# A nanobody against thioredoxin: mutations at the interface

## The starting design and how it sits

The target is a thioredoxin from Enterobacterales, and the binder is a 121-residue nanobody (VHH). Every structure and every statement about binding here comes from computational prediction, with nothing measured.

Target sequence: MAEMKDYSENNFHEVEWEEGISVVRFHAPWCPPCRSSSDVFEKFAEGLDASVHAGRVNTDTAPALAVRYEIWGLPTVIMFRDGQEVKRINGVKSLSVYRNAFEKI

Starting design: QVQLQESGGGLEQPGGSLRLSCATSGVISDFYAIGWYRQAPGKQRELVATFLYRSKPVYADFVEGRFTISRDNAKNTVYLQMNGLRPEDTAVYYCHAVKLGDDGWNSYEYWGQGTQVTVSS

Predicted starting complex, target first:
Amino acid sequence: MAEMKDYSENNFHEVEWEEGISVVRFHAPWCPPCRSSSDVFEKFAEGLDASVHAGRVNTDTAPALAVRYEIWGLPTVIMFRDGQEVKRINGVKSLSVYRNAFEKI
Amino acid sequence: QVQLQESGGGLEQPGGSLRLSCATSGVISDFYAIGWYRQAPGKQRELVATFLYRSKPVYADFVEGRFTISRDNAKNTVYLQMNGLRPEDTAVYYCHAVKLGDDGWNSYEYWGQGTQVTVSS
């Protein structure tokens, strides 16, 4: 099962420069919907194959990533295939929304 | 609803300076993001510099310390001080702002009309 990683500007190349699938949640400590929905994304990530890179980005500590990916609302989940954004999910969503989106990438 | 008005563009020589201004109809502290993008002929619009809520300003790599974004909350105005201008800085510079909706994940983007900066070669 996939391990949840904390991405920053220093290690995000592990998503952008590598082959495979990554699922990344952008969040912030001041964001009430982020705090109330973190368990759903964690449950989604726990169900993923260990080859999938799962992680999160704190936009307060990694603002350049937030601007690069135009994260204009929180939370935002982005799914990558071979370093390319292939799916973006804005806002608070159910577990099935994440699972259905993942199945289609 | 939010209006953004840029000014301060013009013609300059290499190594010169310009200061761009963006007057807003909204309160600066209400924006999730407010800053500057640019678009050169035949190129895609790209970030120059922006304030992001609760963070220090973000600058594009090509800025290389030559530009400084600042704000005057009392005047609802954001500035871009551009020093060390180069011909490749020639572009239309746009003010850009983002407000979050009440739900926290919807957002509204606003763009100004743009101001031309031309640096002779």

Residues are numbered sequentially along each chain, with no antibody numbering scheme. Mutations are always in the binder, and each variant is built on and compared with the running best, initially the starting design.

Two target tryptophans sit in loops at the interface. Target W72 is surrounded by binder Y32 and A33 from CDR1 and H96, V98, S107 and E109 from CDR3, while target W30 meets binder Y32, Y53 and L100. Binder L47 in the framework and T50, L52, S55 and V58 in CDR2 cover a helical patch formed by target P63, A64 and V67. Binder W105 reaches target P33 and G91.

## CDR3 and CDR1 around the target tryptophans

In the L100V variant, predicted recognition of the target is poorer. Binder L100 in CDR3 rests against target W30, whereas valine makes no stable contact with the target. Being a carbon shorter, it probably cannot reach the indole ring, so leucine stays.

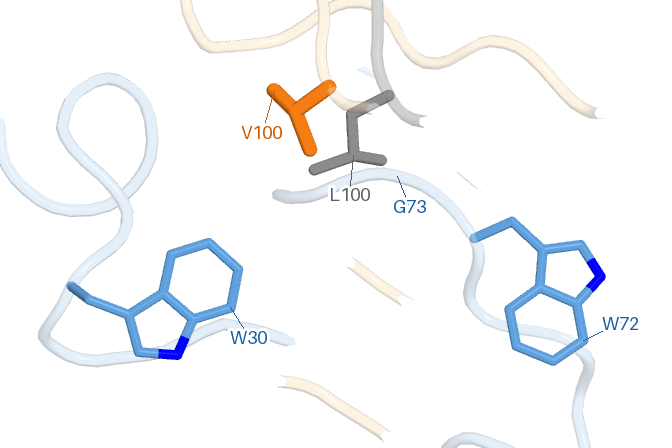
L100V near target W30, W72 and G73, with the old side chain in gray, the new one in orange and target residues in blue. Only one of the repeated predictions is pictured each time, with dashes for its possible hydrogen bonds; the text follows the consensus of the predictions, so the two can differ.

With S107V, predicted binding goes down. Serine and valine at this CDR3 position both lie against target W72. Binder Y32 gains a hydrogen bond to the backbone of target I71, but binder E109 loses its packing on target W72. The branched side chain may crowd this spot, and the mutation is dropped.

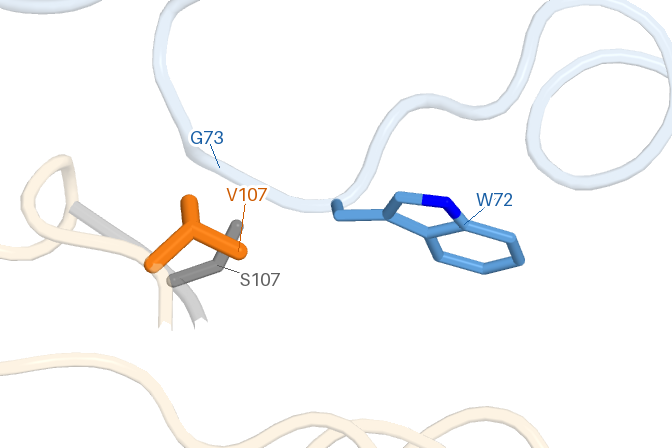
S107V beside target W72 and G73.

Swapped into the running best, I34V does not appreciably alter predicted binding. Neither residue at this CDR1 position makes steady contact with the target, which likely explains why removing a methyl group matters so little. Isoleucine is retained.

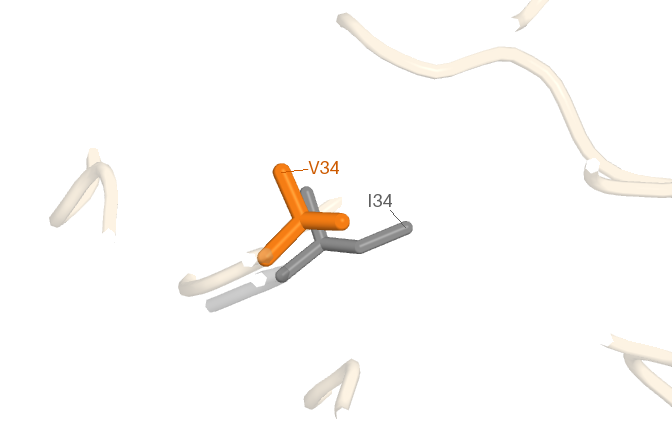
I34V, with no target residue close enough to be drawn.

## CDR2 along target W30 and the helical patch

The Y53S variant is predicted to bind about as strongly as the running best. Binder Y53 leans on target W30, while serine only grazes target W30 and D60, and binder E109 picks up a hydrogen bond to target W72. Either the ring contributes little or the new bond offsets its loss. The running best is unchanged.

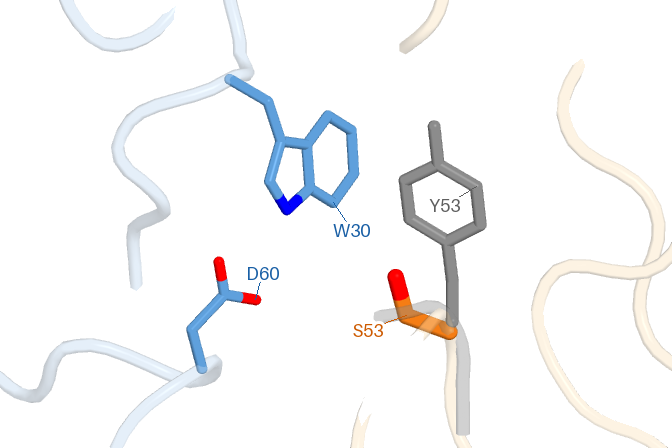
Y53S near target W30 and D60.

S55Y, within CDR2, strongly disfavors binding in the prediction. Binder S55 sits against target P63, and with tyrosine there the complex cannot be placed reliably, so there are no new contacts to interpret. A large ring may simply not fit well beside the helix. Serine stays.

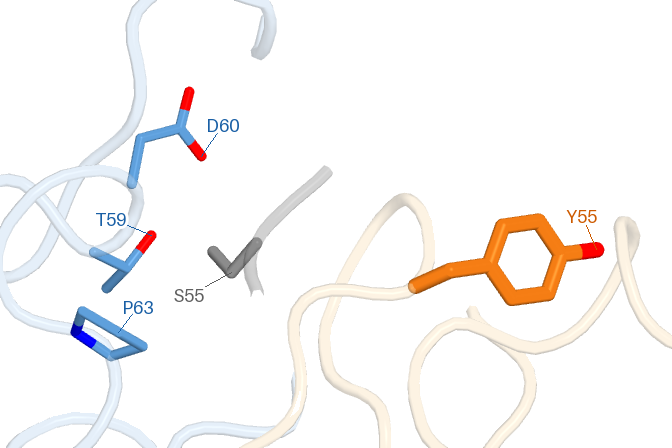
S55Y, with the variant laid onto the earlier design's pose, near target T59, D60 and P63.

The Y53R variant is expected to form a tighter complex than the running best. Arginine lies against target W30 as tyrosine does, so the contacts alone do not explain the gain. Its positive charge could suit both the indole ring and the nearby acidic target D60, an advantage that tyrosine and serine lack. Y53R joins the running best.

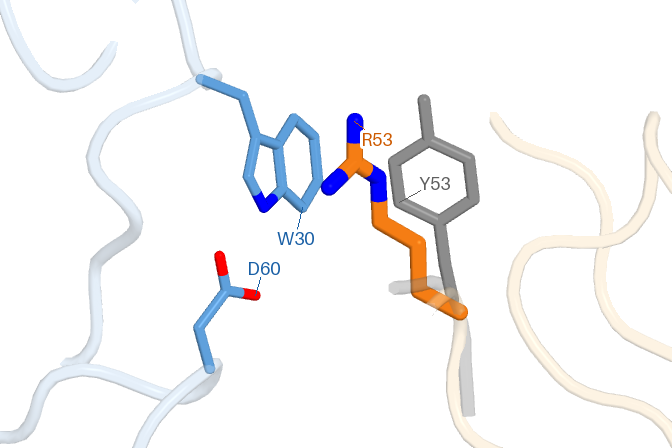
Y53R near target W30 and D60.

In the V58L variant, modelled recognition of the target is much poorer. Binder V58 in CDR2 nestles against target P63, A64 and V67, and leucine keeps P63 and V67 but loses A64. Although both residues are hydrophobic, valine branches closer to the backbone, and that compact shape appears to match the helix surface. Valine is kept.

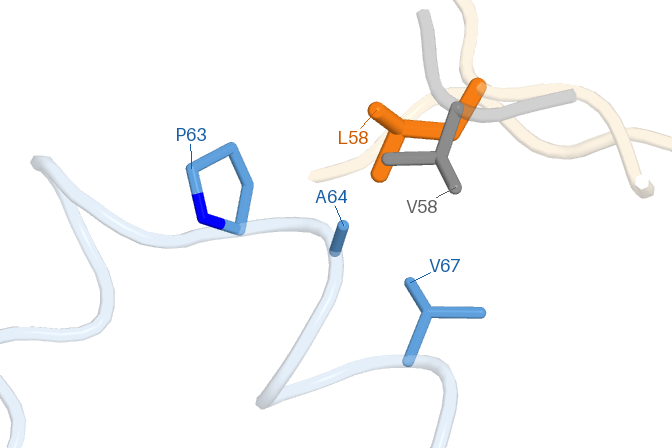
V58L against target P63, A64 and V67.

## The surfaces around target W72

With Y32L, predicted binding drops sharply. Binder Y32 in CDR1 spans target W30 and W72, whereas leucine reaches only W72. The CDR3 contacts also shift: binder L100 leaves target W30, binder W105 trades target G91 for P32, and binder E109 comes close to the like-charged target E70. A broad aromatic side chain seems necessary to bridge the tryptophans and may also support CDR3. Tyrosine remains.

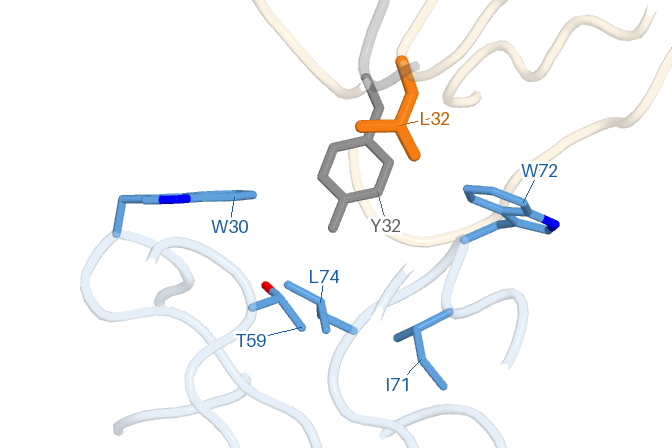
Y32L among target W30, T59, I71, W72 and L74.

Introduced into the running best, L52V impairs predicted binding. In this design, binder L52 in CDR2 touches target P63, V67 and W72, linking the helix to the tryptophan loop. Valine holds only target P63, presumably because it is too short to fill the space between them, and is not adopted.

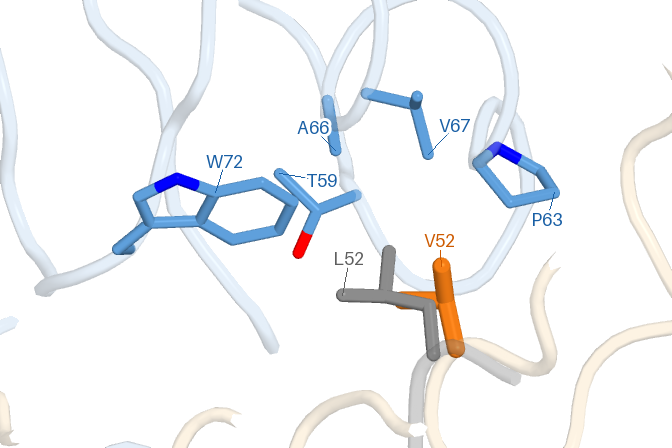
L52V near target T59, P63, A66, V67 and W72.

The S107L variant is predicted to bind far less strongly than the running best. Here binder S107 both contacts target W72 and hydrogen bonds to its backbone. With leucine, the prediction yields no dependable arrangement of the complex. Taken with the valine result, this suggests that there is little room where CDR3 passes the target loop. Serine is kept.

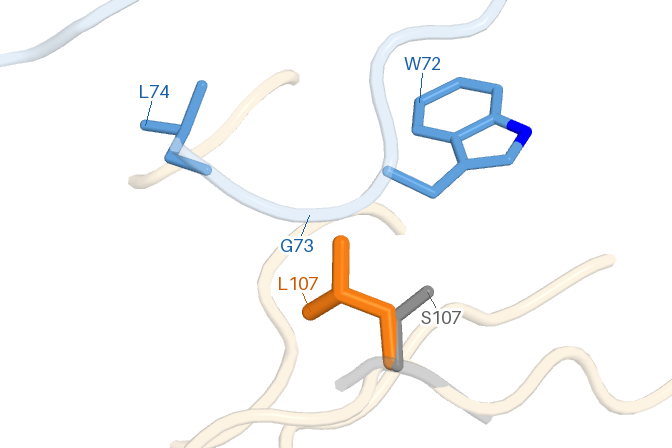
S107L, with the variant laid onto the earlier design's pose, beside target W72, G73 and L74.

H96W, at the base of CDR3, disfavors binding in the model. The new tryptophan meets target W72 just as histidine does, but binder T50 and L52 lose target V67, and binder E109 no longer packs against target W72. The larger ring probably nudges the partners out of their close fit, so histidine stays.

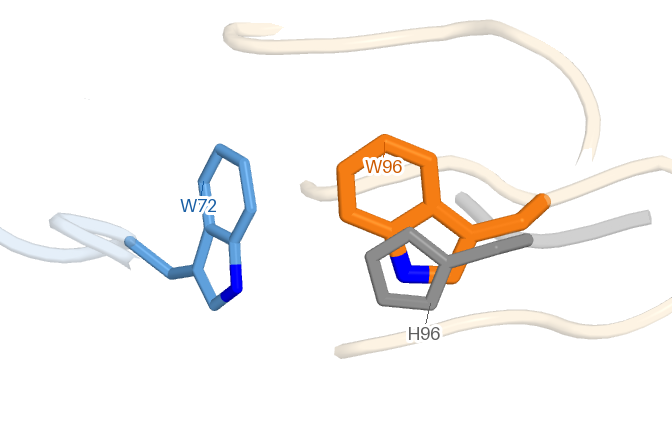
H96W next to target W72.

## CDR3 along the target loops

The complex with the S107G variant is predicted to be tighter than that with the running best. Serine's packing on target W72 disappears, and glycine forms a hydrogen bond with that residue from backbone to backbone. Binder W105 gains a similar bond with target L74 while losing contact with target G91. Removing the side chain plausibly lets the main chains pair more closely, which also fits the results for valine and leucine. S107G is carried forward alongside Y53R.

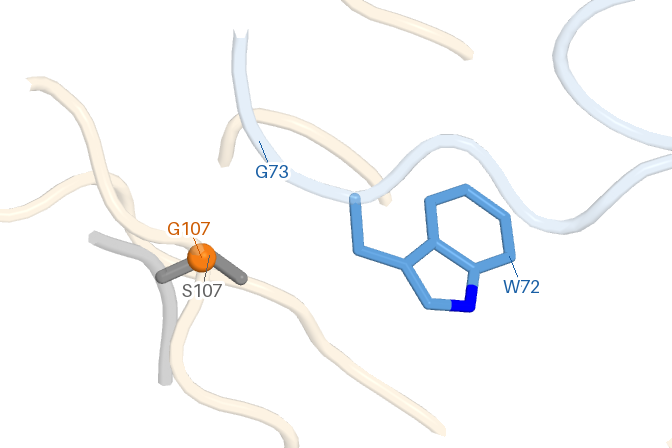
S107G beside target W72 and G73.

In the G107Q variant, computed recognition of the target is far poorer. Binder G107 pairs with the backbone of target W72, but the glutamine variant has no reliable binding position. Since a polar side chain fares badly here, as the hydrophobic ones do, size is the likely problem. Glycine is retained.

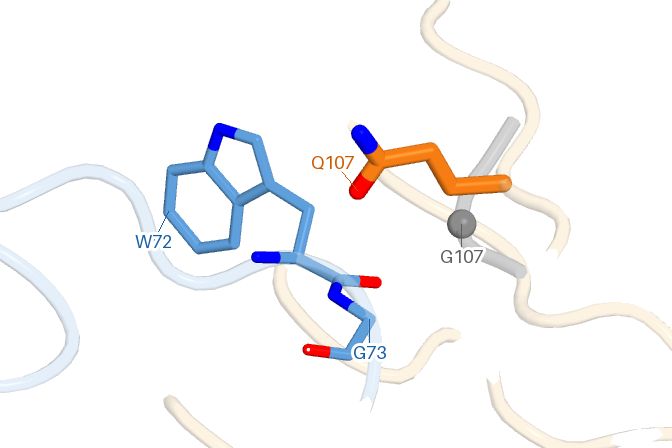
G107Q beside target W72 and G73.

With G104Y, predicted binding rises substantially. Binder G104 in CDR3 only brushes target P33 and L74. Tyrosine lies across target W30, C31, P32 and P33, and its backbone hydrogen bonds to that of target L74. Binder W105 also regains target G91 and adds V92, although a salt bridge present in the running best, between binder R53 and target D60, is lost.

Aromatic rings pack well against proline and tryptophan, so covering this largely nonpolar stretch probably outweighs the lost ion pair. G104Y becomes part of the running best.

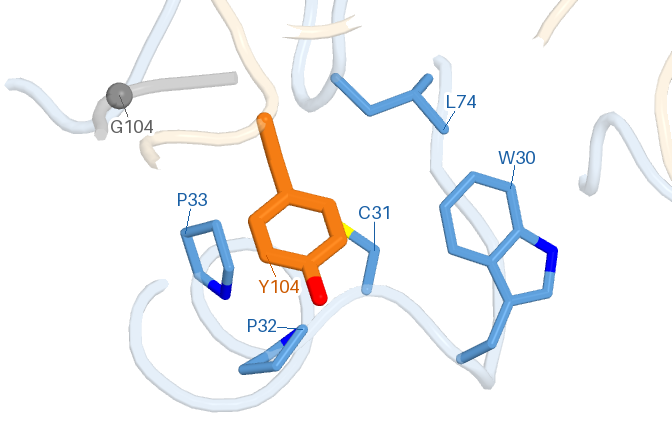
G104Y, with the old binder laid onto the new pose, near target W30, C31, P32, P33 and L74.

Placed in the running best, Y104W weakens predicted binding. Tryptophan touches the same stretch, target W30 through P33, and keeps the backbone bond to target L74. The contacts do not account for the decline, though the larger ring may fit less comfortably. Tyrosine stays.

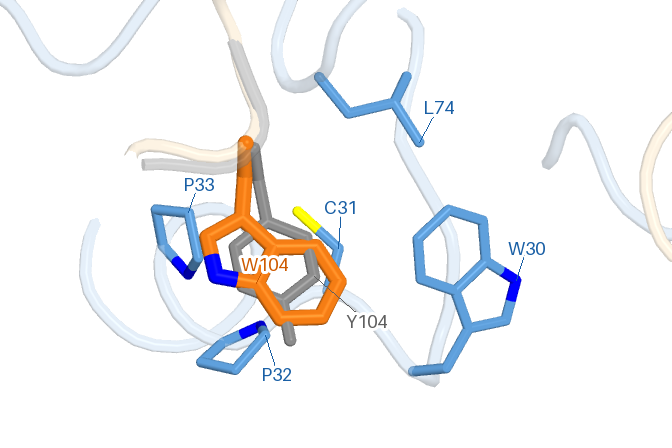
Y104W against target W30, C31, P32, P33 and L74.

## CDR2 beside target P63

The S55G variant is expected to bind about as strongly as the running best. Glycine gives up serine's contact with target P63 and makes no steady replacement, which suggests that this contact is worth little. With no clear gain, serine remains.

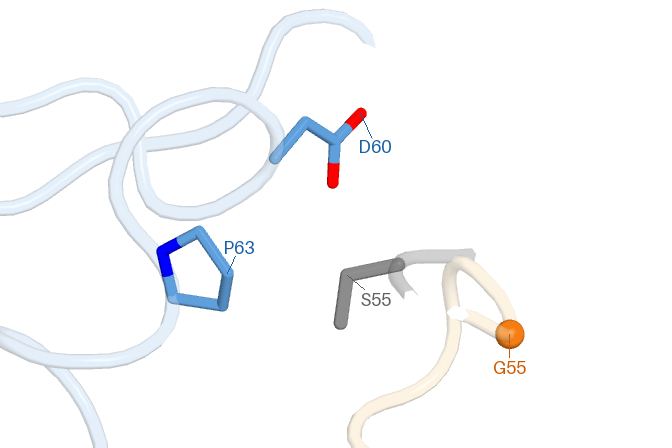
S55G near target D60 and P63.

S55F, at the same CDR2 position, disfavors predicted binding. Where serine touches target P63, phenylalanine lies against target D60, putting a nonpolar ring beside a carboxylate. Together with the tyrosine and glycine variants, this points to a site that accepts small residues and accommodates bulky rings poorly. The mutation is not kept.

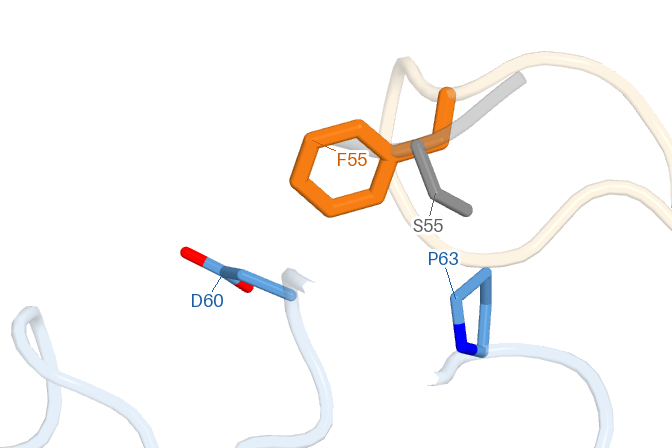
S55F near target D60 and P63.

## CDR1 and CDR3 on target W72

In the prediction, the Y32W variant binds about as tightly as the running best. Tryptophan preserves tyrosine's bridge between target W30 and W72, additionally touches target T59 and L74, and hydrogen bonds to the backbone of target I71. These extra contacts bring no clear benefit. Set against the leucine result, the aromatic bridge appears to be what counts, and tyrosine is retained.

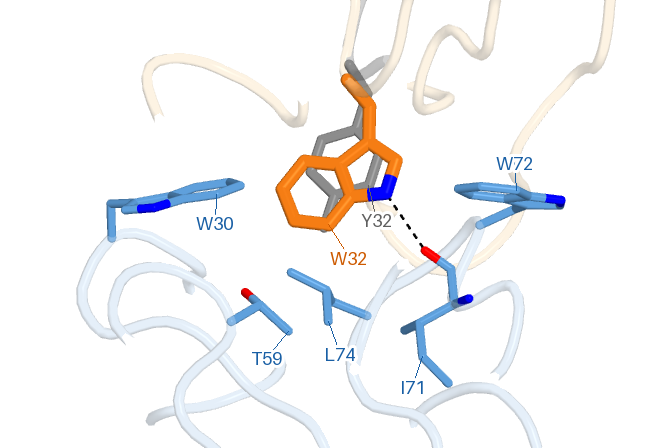
Y32W among target W30, T59, I71, W72 and L74.

In the E109Q variant, predicted recognition of the target is essentially intact. Binder E109 in CDR3 lies against target W72 and hydrogen bonds to it, while glutamine keeps only the packing. Neither the charge nor that bond seems essential, and the running best stays as it is.

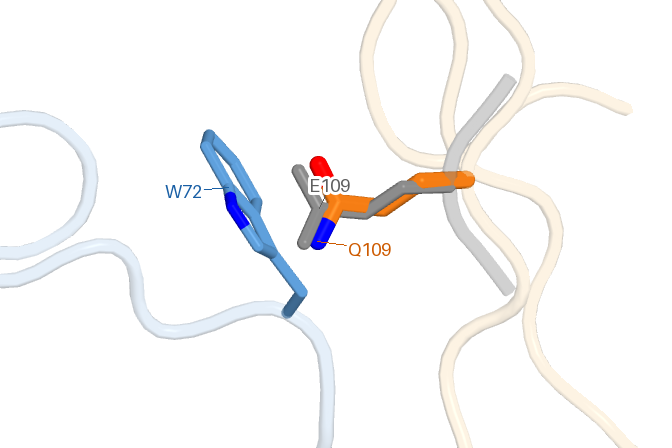
E109Q next to target W72.

## What this target wants from a binder

The best design overall carries Y53R, G104Y and S107G. It is predicted to bind far better than the starting design, and its interface is modelled with confidence.

Final design: QVQLQESGGGLEQPGGSLRLSCATSGVISDFYAIGWYRQAPGKQRELVATFLRRSKPVYADFVEGRFTISRDNAKNTVYLQMNGLRPEDTAVYYCHAVKLGDDYWNGYEYWGQGTQVTVSS

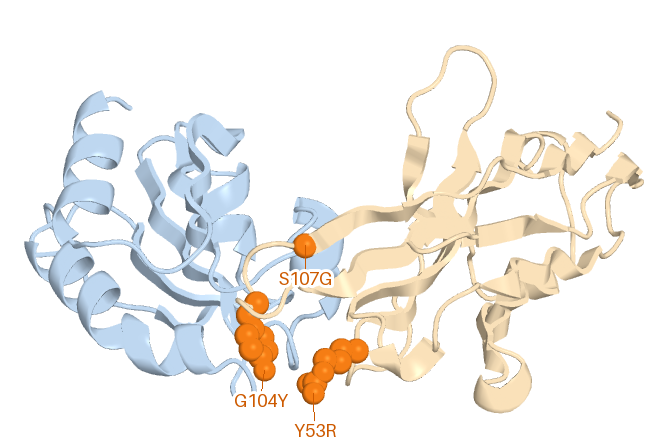
The whole final complex, with the target in pale blue, the binder in pale orange and the side chains that differ from the start as orange spheres.

The predictions favor a CDR3 that lies close along the target's loops. Glycine at binder position 107 pairs with the backbone of target W72, and binder Y104 and W105 bond to the backbone of target L74. Tyrosine is preferred over both glycine and tryptophan at binder position 104, where it covers target W30 through P33.

Around the target tryptophans, the predictions favor an aromatic residue at binder position 32, either tyrosine or tryptophan, along with leucine at 100, histidine at 96 and arginine at 53. On the helical patch they favor leucine at binder position 52 and valine at 58, where exchanging one of these hydrophobic residues for the other is costly. Binder position 55 does best with a small residue, and the conservative mutations I34V and E109Q make little difference.

The changes the predictions warn against are added bulk at binder positions 55, 58, 96 and especially 107, shorter side chains at 52 and 100, and loss of the ring at 32.